User: The target is a single-stranded DNA-binding protein from Eubacteriales, possibly just one domain of it, and the binder is a 94-residue minibinder.

Target sequence: MNCVSLVGRLTKDPELRYIPGSGTPVATFTIAIDRDYSKKDGTKDTDFIFIEVMGKTAEYVSSYITKGRLVSIQGSIRVDNYQDQSGERKNFTKVSAKRVKSLSSIKKSAIEEPEFQPIDDNDVPF

Starting binder: GKSLREALKEFIKYLKKILKKGANEELIEQAAAAAREILQAEKGNDPLINYAYNKYAMFNYLLDNGKDSKEIIKTLKEIIEIAQEVLDQLEKLQ

Modelled complex:
């Protein structure tokens, strides 16, 4: 079983592209997740997780989810292997997301976006 | 659009300018445009490009949140190193 659930904030707007040939939409973005503890200087370590989304969900994410948005991610870990210039084997870990849900509430003094789309789906992680 | 090699060269160029001169709006926008061209030019599965992009996302987060300039400089140097690694590997395939 390869399943991961994450909660974090987008560091930038998603990048949308289309796979040559098939035309499958792909969105990529990075979420920032603060760790639960602070360092000696009072700052927190932050994890930066690369997210890849395909298909209809990719178009939703690129259209409606922007920098700073709090999201929940349901997906799987993918480990990509490569070799650096010195010939050393290394890897890069990404998350292939099946579901992306906005968790952010926009402050009432700002223009509100509908909170329940797509949060009304049965697939909400809570 | 630009080839992956050309987009990588431009990305590295603008990041080096940011490292030398500091971050300003024009250089940040030029680096961002080059980053988008890299993603459009590659087919989406190169782990080094994904790694460089993730570090680039971290760099932008550190800038936006007023983080320590030492960490920003360290992250920027890491991105340049990874991007140069991708460019070198492309040249070996020729």

Where is the site?

Expert: It lies mostly on the target's strands, where aromatic F48, F50, Y82 and F92 sit among polar and charged residues such as T30, E15 and loop residue K12. The binder meets it with helices 2, 3 and 4. All structures and outcomes here are computed predictions, and none is measured. Each step is compared with the template, the best design so far.

User: The first step changes binder R to Y at position 36, Y to I at 51 and N to M at 54. What happens?

Expert: It comes out far behind in the prediction, with no reliable binding pose. In the template, R36 on helix 2 lies against target E15. On helix 3, Y51 touches target F92, while N54 hydrogen-bonds to target T30 and the F48 backbone. Methionine cannot replace those bonds, but this step cannot single out a cause.

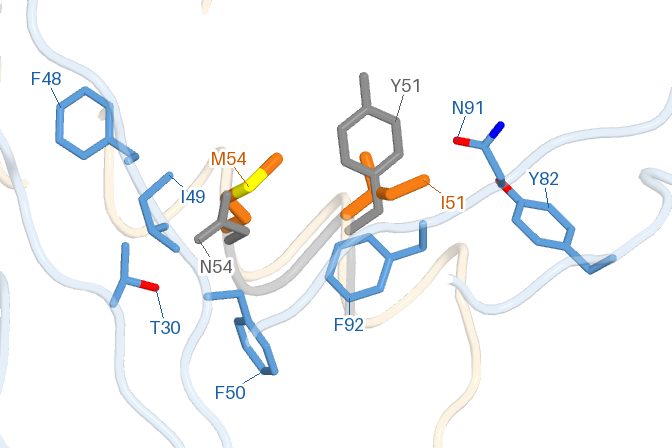
N to M at 54 and Y to I at 51 near target T30, F48, F50, Y82 and F92, with old side chains gray, new ones orange and target residues blue. These views use one predicted model apiece and draw its polar contacts as dashes; the text counts only contacts that most of the models share.

User: What about Y to I at position 61?

Expert: The prediction puts it far behind. Binder Y61, on helix 3, spans target T11, A32 and F48, and the variant finds no dependable placement. Isoleucine probably lacks the reach and flat face to cover that patch.

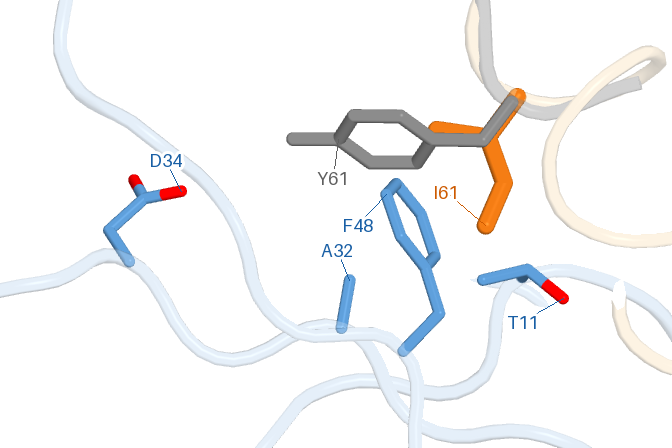
Y to I at 61, overlaid on the template's pose, with target T11, A32, D34 and F48.

User: And M to L at position 58?

Expert: This also lands far behind. Binder M58, on helix 3, rests against target F48, and with leucine the predicted pose becomes uncertain. Both are hydrophobic, so shape may be the issue: leucine is branched and less pliable.

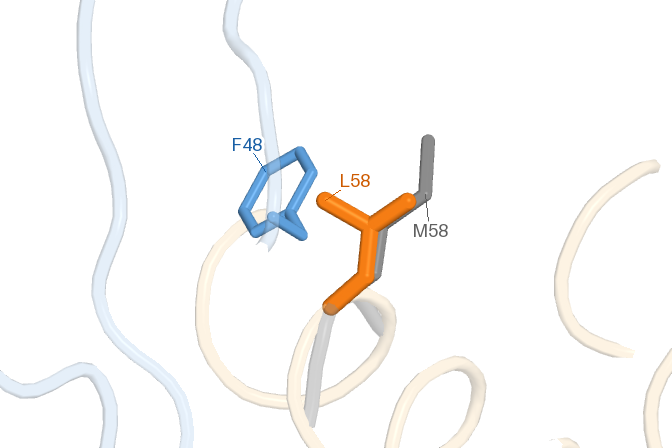
M to L at 58, overlaid on the template's pose, with target F48.

User: How does E to M at position 42 fare?

Expert: It comes out ahead in the prediction and becomes the template. Either side chain at this loop position only grazes target R17. Nearby, binder N45 gains hydrogen bonds to target D80 and K94, while binder Y53 leaves target E15. The benefit may be indirect, through how the loop settles.

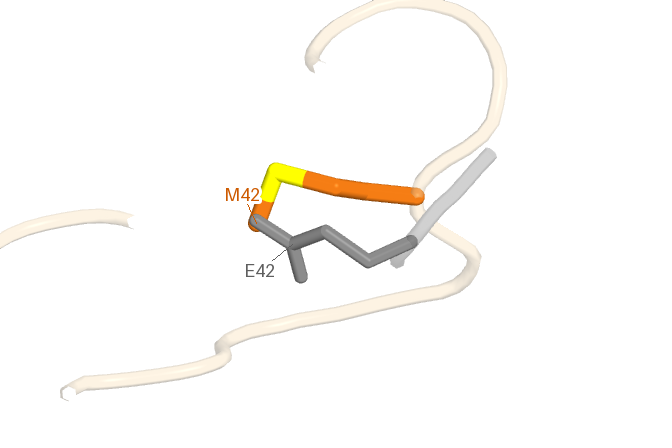
E to M at 42, with no target residue close enough to draw.

User: Take K to Y at position 20, M to Y at 58 and E to Q at 85 together.

Expert: They fall far behind, and no trustworthy pose emerges. Binder K20, on helix 1, has no lasting target contact, whereas E85 on helix 4 meets target D84 and Q85. A bulky ring at 58 might fit poorly against target F48, though that mutation is not isolated.

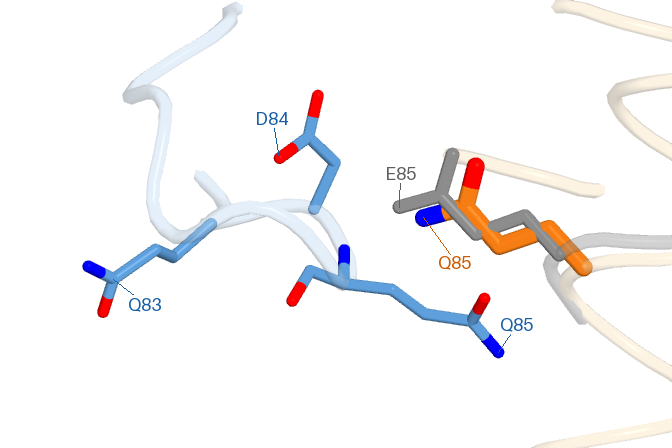
E to Q at 85, with target Q83, D84 and Q85.

User: What does A to E at position 32 of the binder do?

Expert: It moves ahead in the prediction and is carried forward. The alanine on helix 2 makes no consistent contact, but glutamate reaches target K12 and forms a salt bridge. That attraction seems to outweigh the nearby negative charge of target E15.

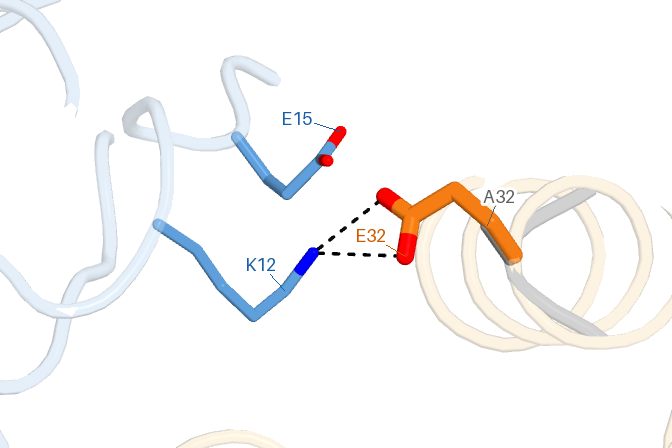
A to E at 32, with target K12 and E15.

User: Suppose L to F at position 39, N to L at 45 and K to F at 92.

Expert: That design comes out far behind. On helix 2, binder F39 extends leucine's contact with target E15 to L16 and R17, and the binder's G44 backbone bonds to R17, but binder R36 loses E15. Binder L45 touches target E52 and gives up the hydrogen bonds to D80 and K94. Binder position 92 still only brushes target Q85. The lost polar bonds are a plausible cost, although the mutations cannot be separated.

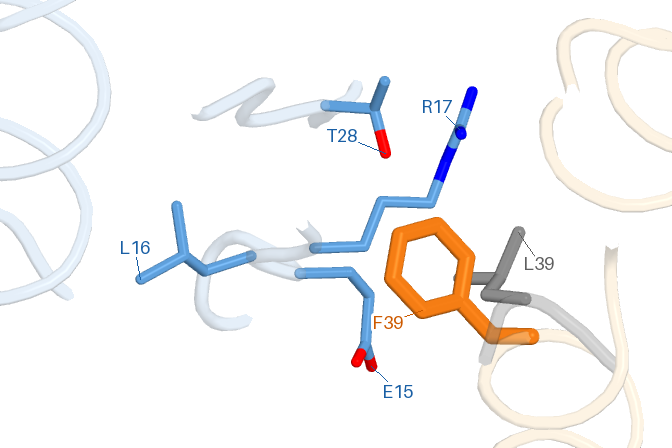
L to F at 39, with target E15, L16, R17 and T28.

User: And M to W at position 42?

Expert: Tryptophan comes out behind, so methionine stays. The ring makes fuller contact with target R17, and binder K43 settles against target P20, but binder N45 loses its bond to target D80. The extra bulk may shift the loop unfavorably.

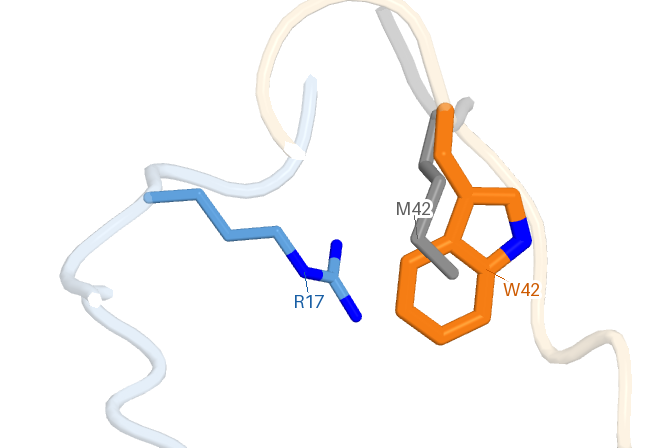
M to W at 42, with target R17.

User: What about M to Q at position 58?

Expert: It comes out level, and the template keeps methionine. Glutamine lies against target F48 as methionine does. Given the leucine result, a long, flexible side chain seems to matter more here than hydrophobicity.

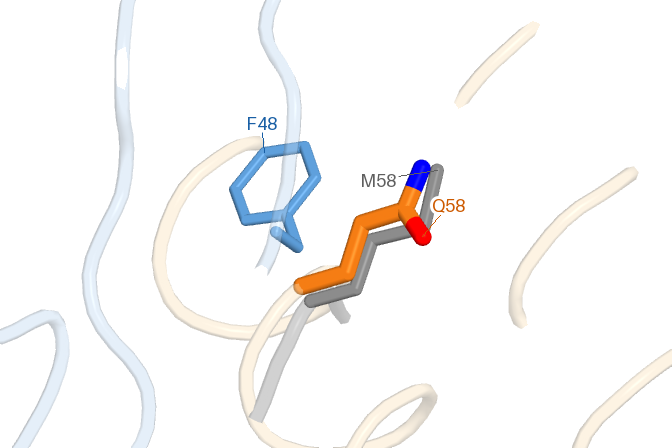
M to Q at 58, with target F48.

User: How about K to E at position 43?

Expert: The prediction is essentially unchanged, and lysine stays. Both side chains just skim target P20 from the binder's loop, so the charge probably has little to act on.

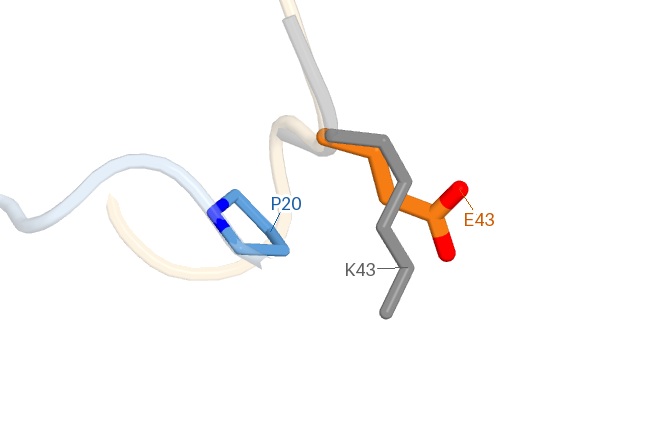
K to E at 43, with target P20.

User: What happens with Y to I at position 51 alone?

Expert: It draws even and is not kept. Isoleucine retains target F92 and adds Y82. Elsewhere, binder N54 and Q89 lose bonds to the backbones of target F50 and Q83, and binder E85 leaves target D84. This suggests that the first step's setback involves its other mutations.

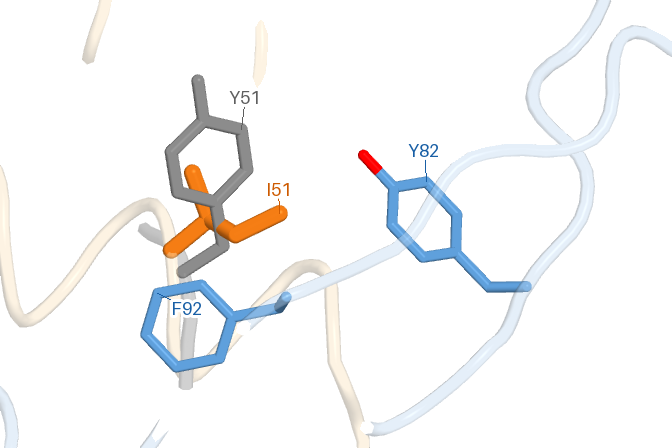
Y to I at 51, with target Y82 and F92.

User: And R to E at position 36?

Expert: The variant drops far behind in the prediction. In this template, binder R36 forms a salt bridge with target E15. Glutamate puts one negative charge beside another, and that repulsion likely explains the loss.

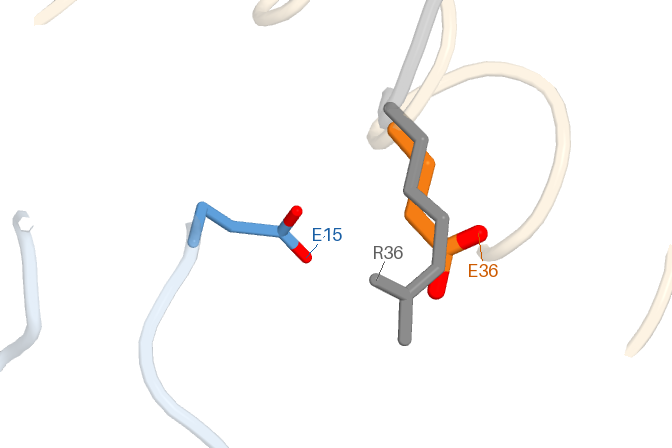
R to E at 36, with target E15.

User: Consider Y to L at position 51, Y to H at 56 and E to D at 81.

Expert: Together they come out ahead and form the new template. Binder L51 keeps the contact with target F92. On helix 3, H56 hydrogen-bonds to target K12, which tyrosine simply leans against. Position 81, on helix 4, stays clear of the target.

Binder Q40 gains a hydrogen bond to target E15, and binder Y53 meets target T28 and bonds to its backbone. Binder E32 no longer crowds E15, though R36 loses its salt bridge and N60 eases away from target K12. The new bonds may explain the gain, but no single mutation can be credited.

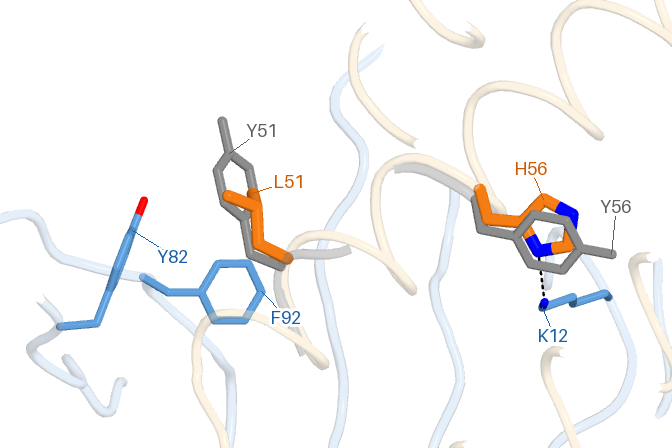
Y to L at 51 and Y to H at 56, with target K12, Y82 and F92.

User: What does N to D at position 60 do?

Expert: It ties with the template and is not adopted. On helix 3, a glancing contact with target K12 becomes a salt bridge. Binder E32 and H56 already engage that lysine, so another partner may add little.

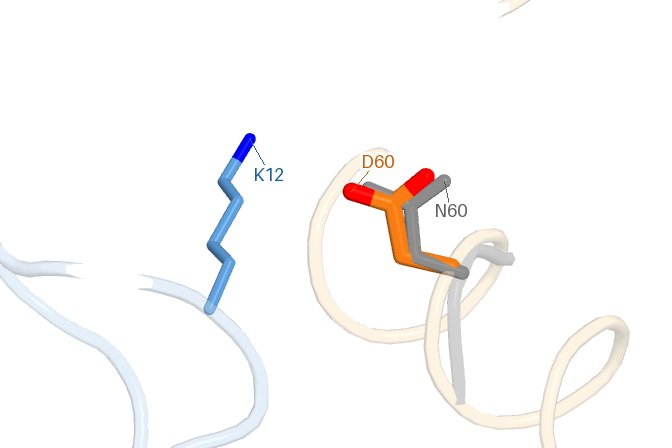
N to D at 60, with target K12.

User: How about Y to M at position 53, N to H at 54 and E to Q at 85?

Expert: The set comes out about even, so the template stands. On helix 3, M53 gives up tyrosine's contacts with target K12, T28, F29 and F50. Binder H54 keeps the hydrogen bonds to target T30 and the F48 backbone, and fits more broadly against T30, F48 and I49. Binder Q85 retains only a contact with target Q85. Binder A57 and N60 meet target K12, while Q40 loses its bond to E15. Gains and losses may cancel.

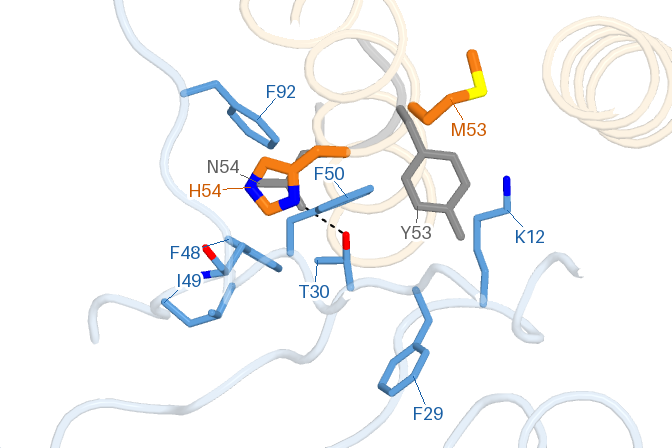
N to H at 54 and Y to M at 53, with target K12, F29, T30, F48, I49, F50 and F92.

User: And E to Q at position 85 alone?

Expert: It is neither ahead nor behind, and glutamate stays. Glutamine still touches target Q85 but loses the bond to its backbone and the contact with D84. Those interactions appear dispensable.

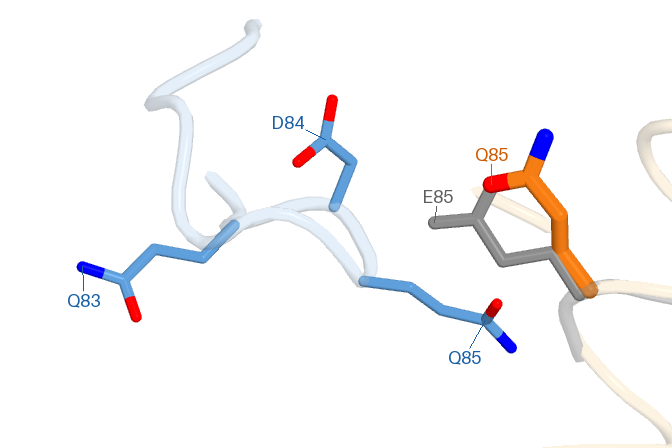
E to Q at 85, with target Q83, D84 and Q85.

User: Which design is best overall?

Expert: The template that carries A to E at position 32, E to M at 42, Y to L at 51, Y to H at 56 and E to D at 81. It comes out far ahead of the start in the prediction, with a confidently modelled interface.

Final binder: GKSLREALKEFIKYLKKILKKGANEELIEQAEAAAREILQAMKGNDPLINLAYNKHAMFNYLLDNGKDSKEIIKTLKEIIDIAQEVLDQLEKLQ

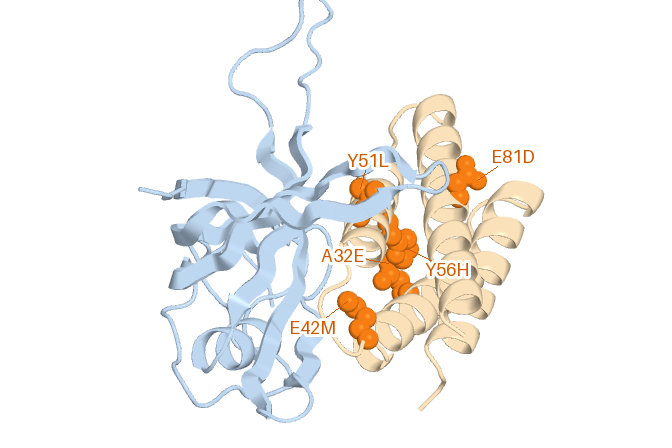
The whole final complex, with the target pale blue, the binder pale orange and side chains that differ from the start as orange spheres.

User: What does this target want from a binder?

Expert: The predictions favor a helix laid across the target's aromatic strands, with a large ring at binder position 61 and a long, flexible side chain at 58 against target F48. Asparagine at 54, or possibly histidine, supplies hydrogen bonds to target T30 and the F48 backbone. Position 51 accepts tyrosine or an aliphatic residue against target F92.

Around that core, they favor glutamate at binder position 32 for target K12, arginine at 36 beside target E15, and methionine at 42, with N45 bonded to target D80 and K94. Histidine at 56 suits K12, though its effect is not isolated. The charge changes at 43, 60 and 85 make little difference. The predictions argue against an acid at 36, tryptophan at 42, leucine at 58 and isoleucine at 61.